# Tuning a nanobody against FliS

The target is the flagellar export chaperone FliS from Rhodospirillales.

Target sequence: MEMNAYRETLFDGAADIAWLTQGWRGLRLYGRKARAAILDGDAAAKAAMIHRADQLLNVMSGILDSSDASELGQRLMTLYTALRYDLLRANAENSLAALDDYESALARLDRDMIKSSESARLP

Starting nanobody, numbered sequentially along its chain: DVQLQASGGGSVQAGGSLRLSCVASQNISEFFFLGWYRQVPGSQRERVALINDFGTPYAGSVEGRFTISRDNAKNSIYLQMNNLKPEDSAVYYCRAQSFSSYWGQGTQVTVSS

Structure prediction before any mutation:
Amino acid sequence: MEMNAYRETLFDGAADIAWLTQGWRGLRLYGRKARAAILDGDAAAKAAMIHRADQLLNVMSGILDSSDASELGQRLMTLYTALRYDLLRANAENSLAALDDYESALARLDRDMIKSSESARLP
Amino acid sequence: DVQLQASGGGSVQAGGSLRLSCVASQNISEFFFLGWYRQVPGSQRERVALINDFGTPYAGSVEGRFTISRDNAKNSIYLQMNNLKPEDSAVYYCRAQSFSSYWGQGTQVTVSS
């Protein structure tokens, strides 16, 4: 199945600002759970939550590829890549500092993306 | 391939209640987004409710009257619809989504005055 067919399936009447912001809430939730797992010394829970966040980033990235030739889409793809790197560092090093970077980037994303999404329709 | 079977629709008078069910052929915990949509002939499908690990957003027109829920052991999601109005009449579809999106066959809800 071609990439366009996958993206078309993902956007089949479902994509809107509420869907997108729910995805971003998921990224924050899994980051917070990974932080709690590191603080509790629970390596299995840490790995599981970081994996869920990474999977969600893959879904969010796939949505953007099909719908946006703009600067916004390029910025989101760059940001999602950076978030995955922060999650990698957090997992490999039990790094709370990496999760701080991750959460800070998501906080800026929420403000910037909500504003941009309100002025431009997602596909 | 995932199959979704929707049921529980029917005809009720305004103010009545219905409970929709959707059974998936495999583990629903694999999906980031599960939900209910509805469609009136000649219109696009609209989101009614989603359920996921991070929230349960509702359409404004149904908030307070509809409740989405899930039972992972039964691979099922549900939509409890209370205080139904004629404008709630539609075909209701369940959906399971991650990279791919899967839809149930739909179940008709008809609310009469």

Every structure here, and every judgment that binding rises, falls or holds, is computed rather than measured.

## The aromatic surface of FliS

Q: The binder's Phe32, in CDR1, rests against target Tyr30, Arg52, Gln55, Leu56 and Val59, while Gln97, in CDR3, lies on target Trp19. Does mutating phenylalanine 32 to leucine and glutamine 97 to isoleucine give better predicted affinity than the starting design has?

A: No, far poorer predicted affinity, so the starting design remains the incumbent. The candidate cannot be placed reliably on FliS. Losing a well-surrounded aromatic ring is a plausible cause, but the two mutations' effects cannot be separated.

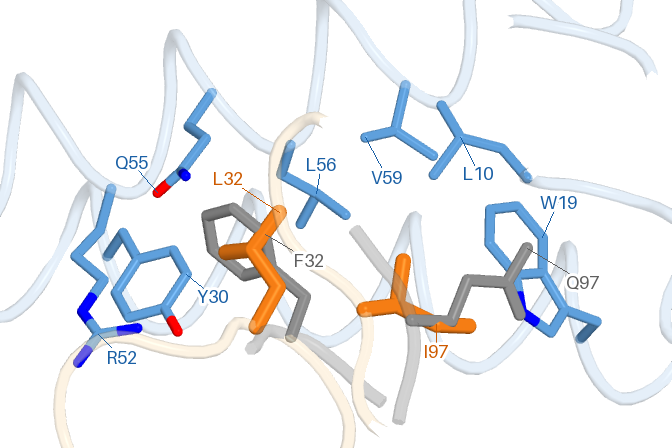
Phenylalanine 32 to leucine and glutamine 97 to isoleucine, with old side chains gray, new ones orange, and target residues including Trp19, Tyr30 and Leu56 blue. In every panel, a dashed line is a polar contact in that particular model; the text counts only contacts that most of the models share.

Q: The binder's Leu50, in CDR2, has no steady target contact, and Phe99, in CDR3, leans on target Asn58 and Val59. Is mutating leucine 50 to tryptophan and phenylalanine 99 to valine expected to increase affinity?

A: Yes, an increase is expected, and both mutations carry forward. Trp50 meets target Ala18, Trp19 and Gln22, while Val99 only grazes the old partners. The large indole may fill space that leucine cannot, though neither mutation is tested alone.

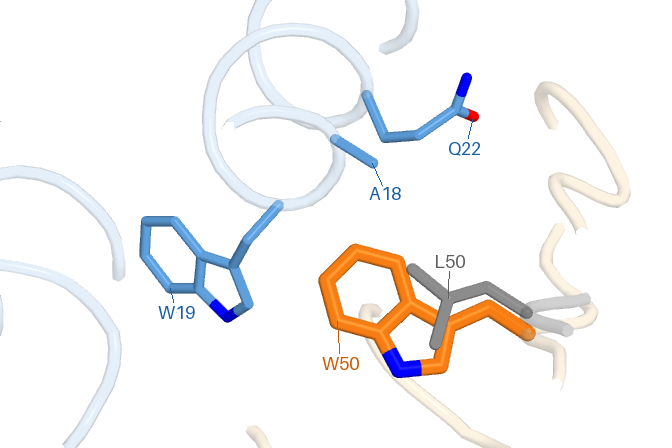
Leucine 50 to tryptophan, with target Ala18, Trp19 and Gln22.

## CDR2 and its neighboring loops

Q: The binder's Pro57, in CDR2, sits against target Gln22. What does proline 57 to threonine do to predicted target engagement?

A: Probably weaker engagement, so the incumbent stays. Thr57 hardly reaches Gln22, and a salt bridge between binder Arg95 and target Asp12 disappears. Proline's ring may hold the backbone in a shape that suits this helix.

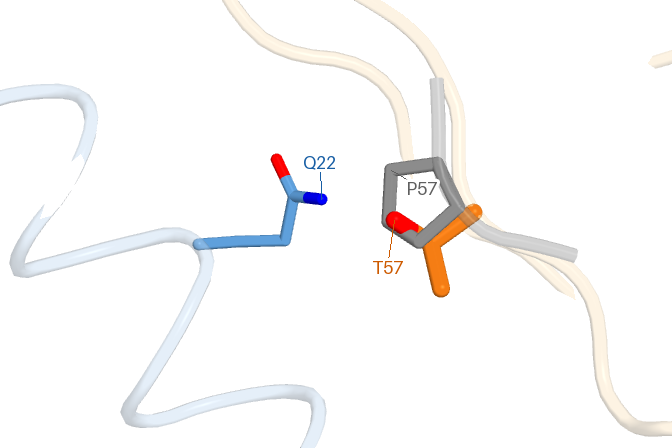
Proline 57 to threonine, beside target Gln22.

Q: The binder's Asp53, in CDR2, hydrogen-bonds to target Tyr30 and forms a salt bridge with target Arg52. Is binding lost with aspartate 53 to tryptophan?

A: Yes, predicted binding declines sharply, and the mutation is dropped. No dependable bound arrangement emerges. Tryptophan removes the negative charge that pairs with arginine and probably crowds this polar site as well.

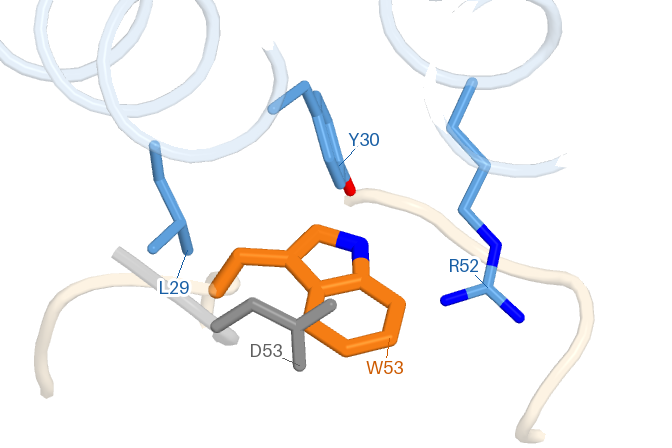
Aspartate 53 to tryptophan, with target Leu29, Tyr30 and Arg52.

Q: The binder's Ser98, in CDR3, just brushes target Val59. What's the binding verdict on serine 98 to alanine?

A: Indifferent: no real change is predicted, and the incumbent keeps serine. Alanine makes the same faint contact, which suggests that the hydroxyl contributes little.

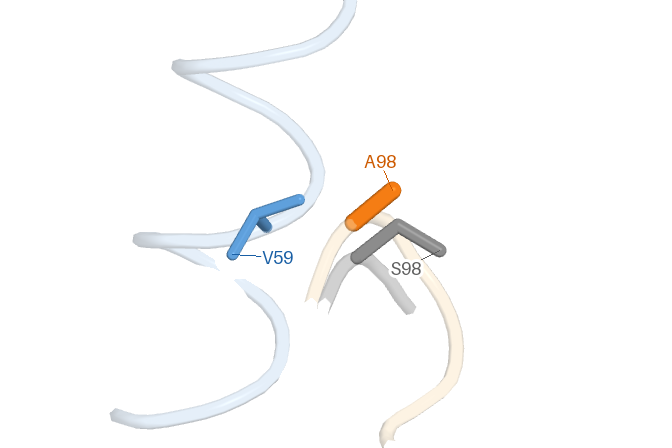
Serine 98 to alanine, near target Val59.

Q: The binder's Gly55, in CDR2, lightly touches target Gln22 and Arg25. Is glycine 55 to isoleucine a neutral change as far as binding goes?

A: No, it's predicted to be detrimental, so glycine stays. Ile55 does settle against Gln22, but added contact need not mean a better design. The loop may require backbone angles that glycine adopts easily and a branched residue resists.

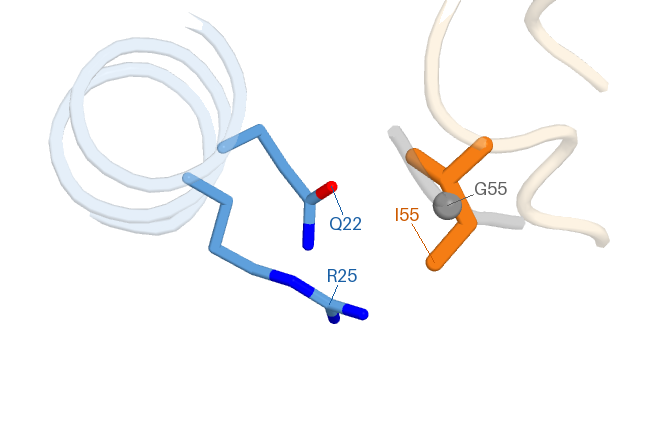
Glycine 55 to isoleucine, with target Gln22 and Arg25.

Q: The binder's Phe32 nestles among target Tyr30, Arg52, Gln55, Leu56 and Val59. Does phenylalanine 32 to tyrosine give better affinity than the incumbent has?

A: No, the computed affinity is far poorer, and phenylalanine stays. Tyr32 keeps the other partners but loses Val59, the binder shifts, and its Arg95 no longer pairs with target Asp12. The site probably lacks room for the hydroxyl, a polar group that is also costly to bury.

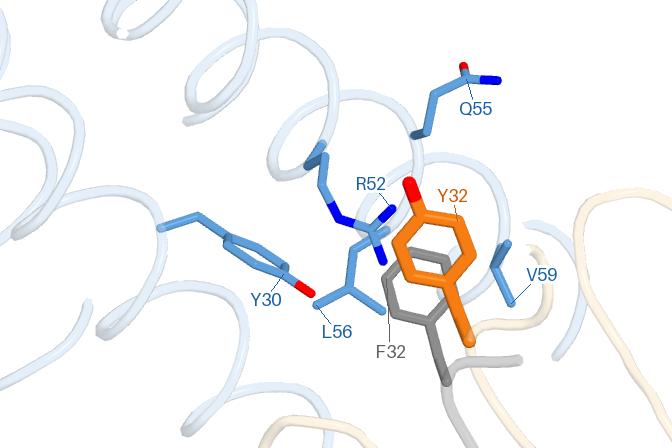
Phenylalanine 32 to tyrosine, among target Tyr30, Arg52, Gln55, Leu56 and Val59.

Q: The binder's Pro57 rests on target Gln22. Is proline 57 to alanine expected to increase affinity?

A: No; a large decrease is expected, and the candidate is set aside. Its position on FliS is uncertain. Alanine, like threonine, frees a backbone that proline restrains, supporting the idea that loop shape matters here.

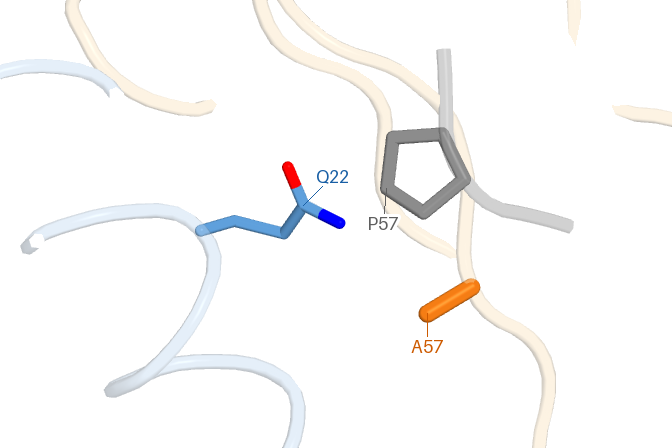
Proline 57 to alanine, beside target Gln22.

Q: In CDR1, the binder's Ser29 grazes target Arg52, and its Phe33 lies against target Trp19, Gly23 and Leu56. What is the predicted consequence of serine 29 to glutamate plus phenylalanine 33 to isoleucine for engagement?

A: Probably weaker engagement, so neither is kept. Glu29 makes no salt bridge and still only grazes Arg52. Ile33 retains just Trp19, although binder Gln97 gains a hydrogen bond to that residue. Reduced aromatic packing may be the cost, but either mutation could contribute.

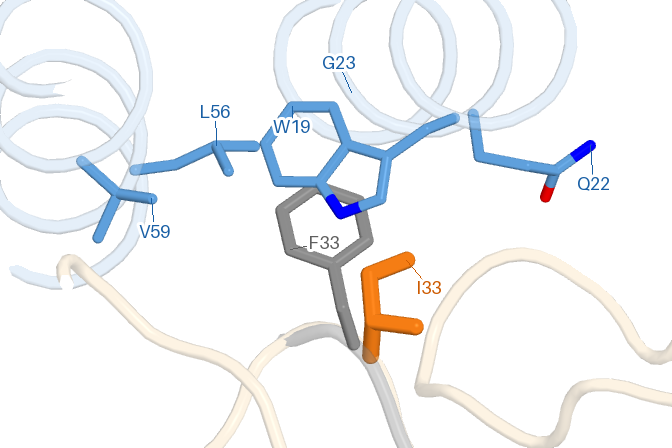
Phenylalanine 33 to isoleucine, with target residues including Trp19, Gly23 and Leu56.

Q: The binder's Asp53 makes a hydrogen bond to target Tyr30 and a salt bridge to target Arg52. Is binding lost with aspartate 53 to glutamate?

A: No, a gain is predicted, and this candidate becomes the incumbent. Glu53 keeps both interactions, adds a salt bridge to target Lys33, and lies against target Leu29 and Tyr30. The extra methylene apparently lets the same charge reach both basic residues while offering more surface for packing.

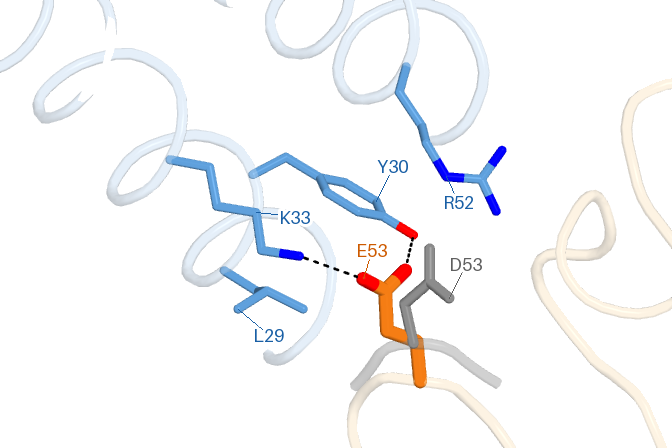
Aspartate 53 to glutamate, with target Leu29, Tyr30, Lys33 and Arg52.

Q: The binder's Tyr58, in CDR2, has only a glancing contact with target Trp19. What's the binding verdict on tyrosine 58 to glycine?

A: Unfavorable: much weaker binding is predicted, and tyrosine stays. The modelled complex is unreliable. So slight a contact does not explain so large a loss; the ring may instead support the binder's own structure, or glycine may loosen the backbone.

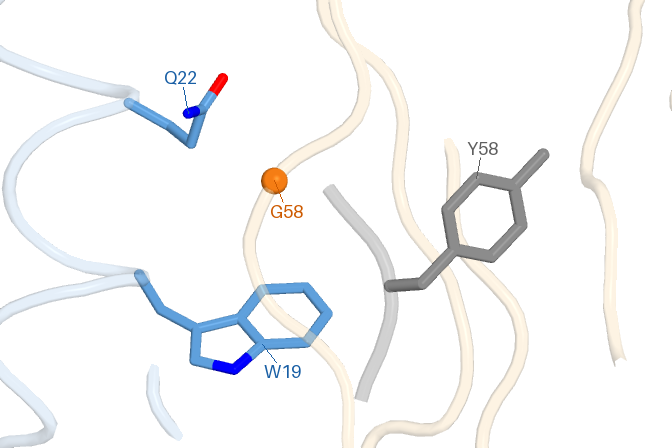
Tyrosine 58 to glycine, laid onto the earlier design's pose, with target Trp19 and Gln22.

## CDR1 beside target Arg52

Q: The binder's Glu30 hydrogen-bonds through its backbone to target Arg52. Is glutamate 30 to tyrosine a neutral change for binding?

A: No, it's predicted to be beneficial, and it joins the incumbent. The binder's new Tyr30 keeps the backbone bond. Elsewhere, binder Trp50 regains contact with target Ala18, binder Gln97 gains a hydrogen bond to target Trp19, and binder Phe33 loses target Leu56. The tyrosine's own contacts do not explain the gain, which may reflect a subtle change in how the loops sit.

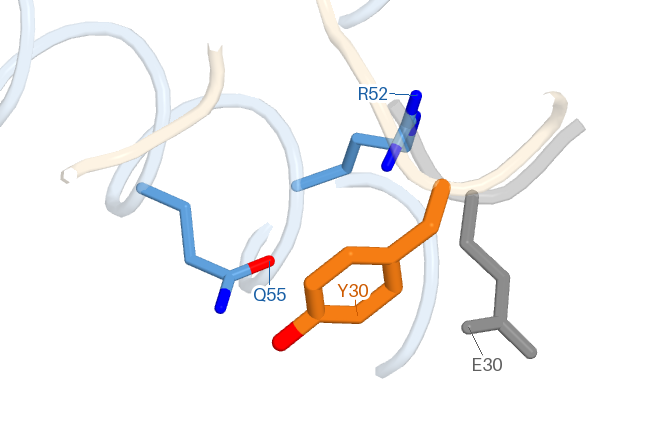
Glutamate 30 to tyrosine, with target Arg52 and Gln55.

## CDR3 and CDR2 near target Val59 and Gln22

Q: The binder's Gln97 lies against target Phe11 and Trp19 and hydrogen-bonds to the latter. Does glutamine 97 to methionine give better affinity than the incumbent has?

A: No, predicted affinity is about equal, so glutamine stays. Met97 only skims target Leu10 and Val59. However, binder Phe33 picks up target Gly23 and Leu56, and binder Gln44 meets target Gly13. These gains may offset the lost contacts.

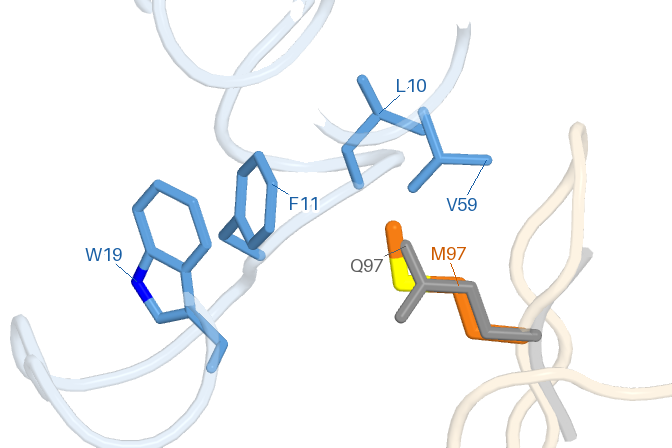
Glutamine 97 to methionine, with target Leu10, Phe11, Trp19 and Val59.

Q: The binder's Ser98 is in slight contact with target Val59. Is serine 98 to tryptophan expected to increase affinity?

A: No; a steep decrease is expected, and the incumbent stands. The candidate finds no convincing placement. Since alanine is tolerated here, the indole is probably too bulky for the loop or the interface.

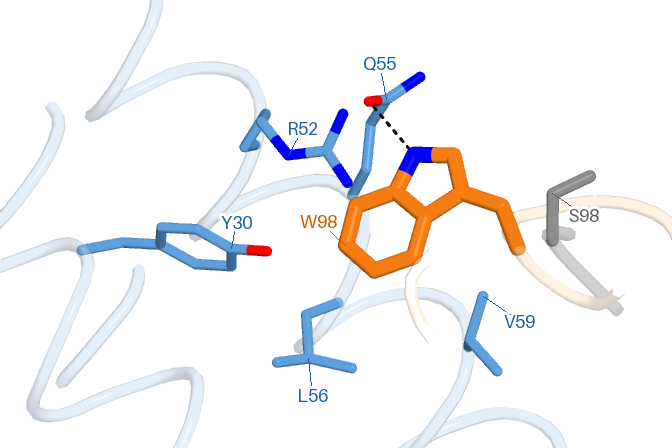
Serine 98 to tryptophan, with target Tyr30, Arg52, Gln55, Leu56 and Val59.

Q: The binder's Ser98 and Val99 both brush target Val59. How are serine 98 to glycine and valine 99 to lysine together predicted to affect engagement?

A: Probably much weaker engagement, so the pair is discarded. Both new residues faintly touch target Tyr6 and Val59, and binder Gln97 loses its hydrogen bond to target Trp19. Added flexibility or added charge could be responsible; this candidate cannot tell them apart.

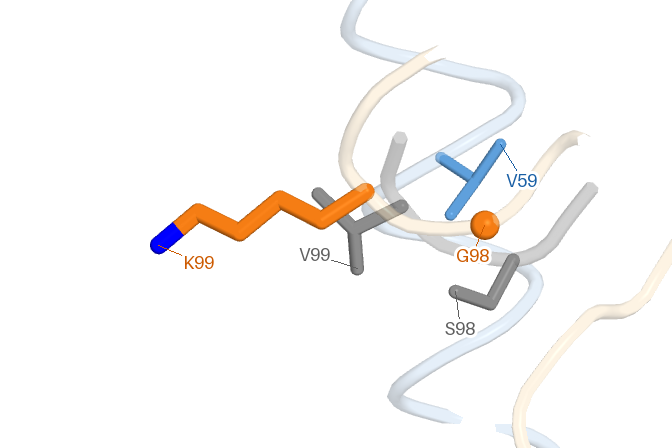
Serine 98 to glycine and valine 99 to lysine, near target Val59.

Q: The incumbent's Ser98 still grazes target Val59. Is binding lost with serine 98 to glycine alone?

A: Yes, modelled binding declines greatly, and serine stays. Gly98 keeps the faint contact. Binder Phe33 gains target Gly23 and Leu56, but binder Trp50 loses target Ala18 and binder Gln97 loses its hydrogen bond to target Trp19. The methionine candidate gives up that bond at no evident cost, so a likelier cause is that glycine makes CDR3 too flexible.

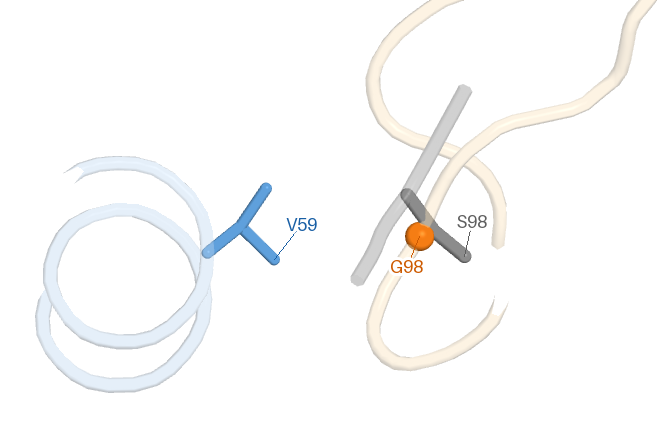
Serine 98 to glycine, near target Val59.

Q: In CDR2, the binder's Pro57 leans on target Gln22. What's the binding verdict on proline 57 to lysine?

A: Unfavorable: far weaker binding is computed, and proline remains. No trustworthy complex is obtained. Small, polar and charged replacements all fare worse, which points to proline's ring and backbone restraint as the useful features.

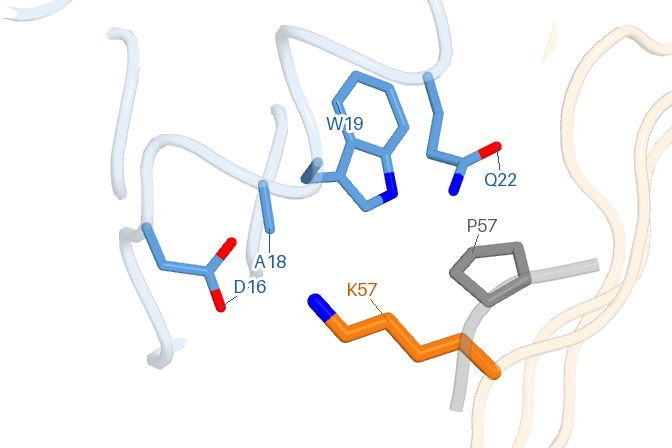
Proline 57 to lysine, with target Asp16, Ala18, Trp19 and Gln22.

Q: The binder's Val99 scarcely reaches target Val59. Is valine 99 to lysine, on its own, neutral as far as binding goes?

A: Yes, it is predicted to be neutral, and the incumbent keeps valine. Lys99 skims target Asn58 and Val59, while binder Phe33 gains target Gly23. Position 99 is probably exposed enough to accommodate a charge. The two single mutations together implicate glycine 98 in the earlier pair's decline.

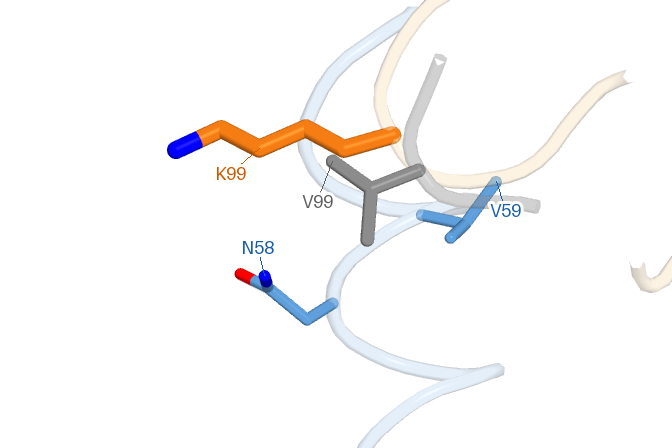
Valine 99 to lysine, with target Asn58 and Val59.

## The whole interface

The best design combines glutamate 30 to tyrosine, leucine 50 to tryptophan, aspartate 53 to glutamate and phenylalanine 99 to valine. It is predicted to bind far better than the starting nanobody, with moderate confidence in the modelled interface.

Final sequence: DVQLQASGGGSVQAGGSLRLSCVASQNISYFFFLGWYRQVPGSQRERVAWINEFGTPYAGSVEGRFTISRDNAKNSIYLQMNNLKPEDSAVYYCRAQSVSSYWGQGTQVTVSS

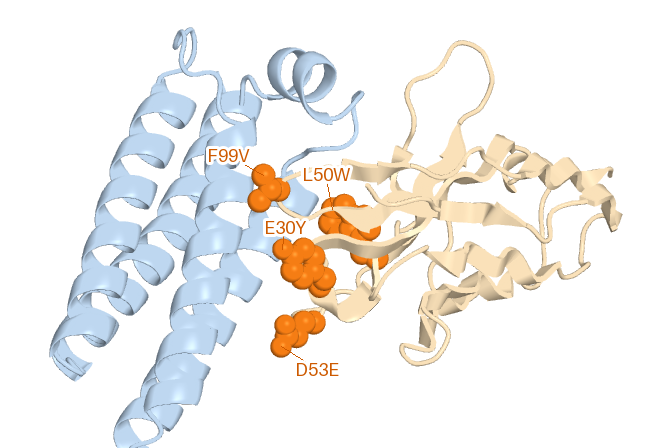
The final complex, with the target pale blue, the binder pale orange, and side chains that differ from the start as orange spheres.

The predictions favor aromatic side chains against the FliS helices. Binder position 32 suits phenylalanine, set among target Tyr30, Arg52, Gln55, Leu56 and Val59, where even tyrosine is costly. Binder Phe33 and Trp50 cover target Trp19, although the evidence for each comes from paired mutations. Binder Phe54, never varied, lies along target Gln22, Arg25 and Gly26.

At binder position 53 they favor glutamate, long enough to pair with both target Lys33 and Arg52. At position 30 they prefer tyrosine to glutamate, though its contact is through the backbone. The framework adds untested contacts: binder Tyr37 with target Ala14, binder Arg47 with target Asp16, and binder Trp103 with target Asp12.

They also favor keeping the binder residues that probably shape its loops: Gly55, Pro57, Tyr58, and serine or alanine at 98. There is more latitude at 97, which accepts methionine, and at 99, which accepts lysine. The changes to avoid are tryptophan at 53 or 98, isoleucine at 55, glycine at 58 or 98, and replacing Pro57. A residue that hardly touches FliS can still matter greatly to predicted binding.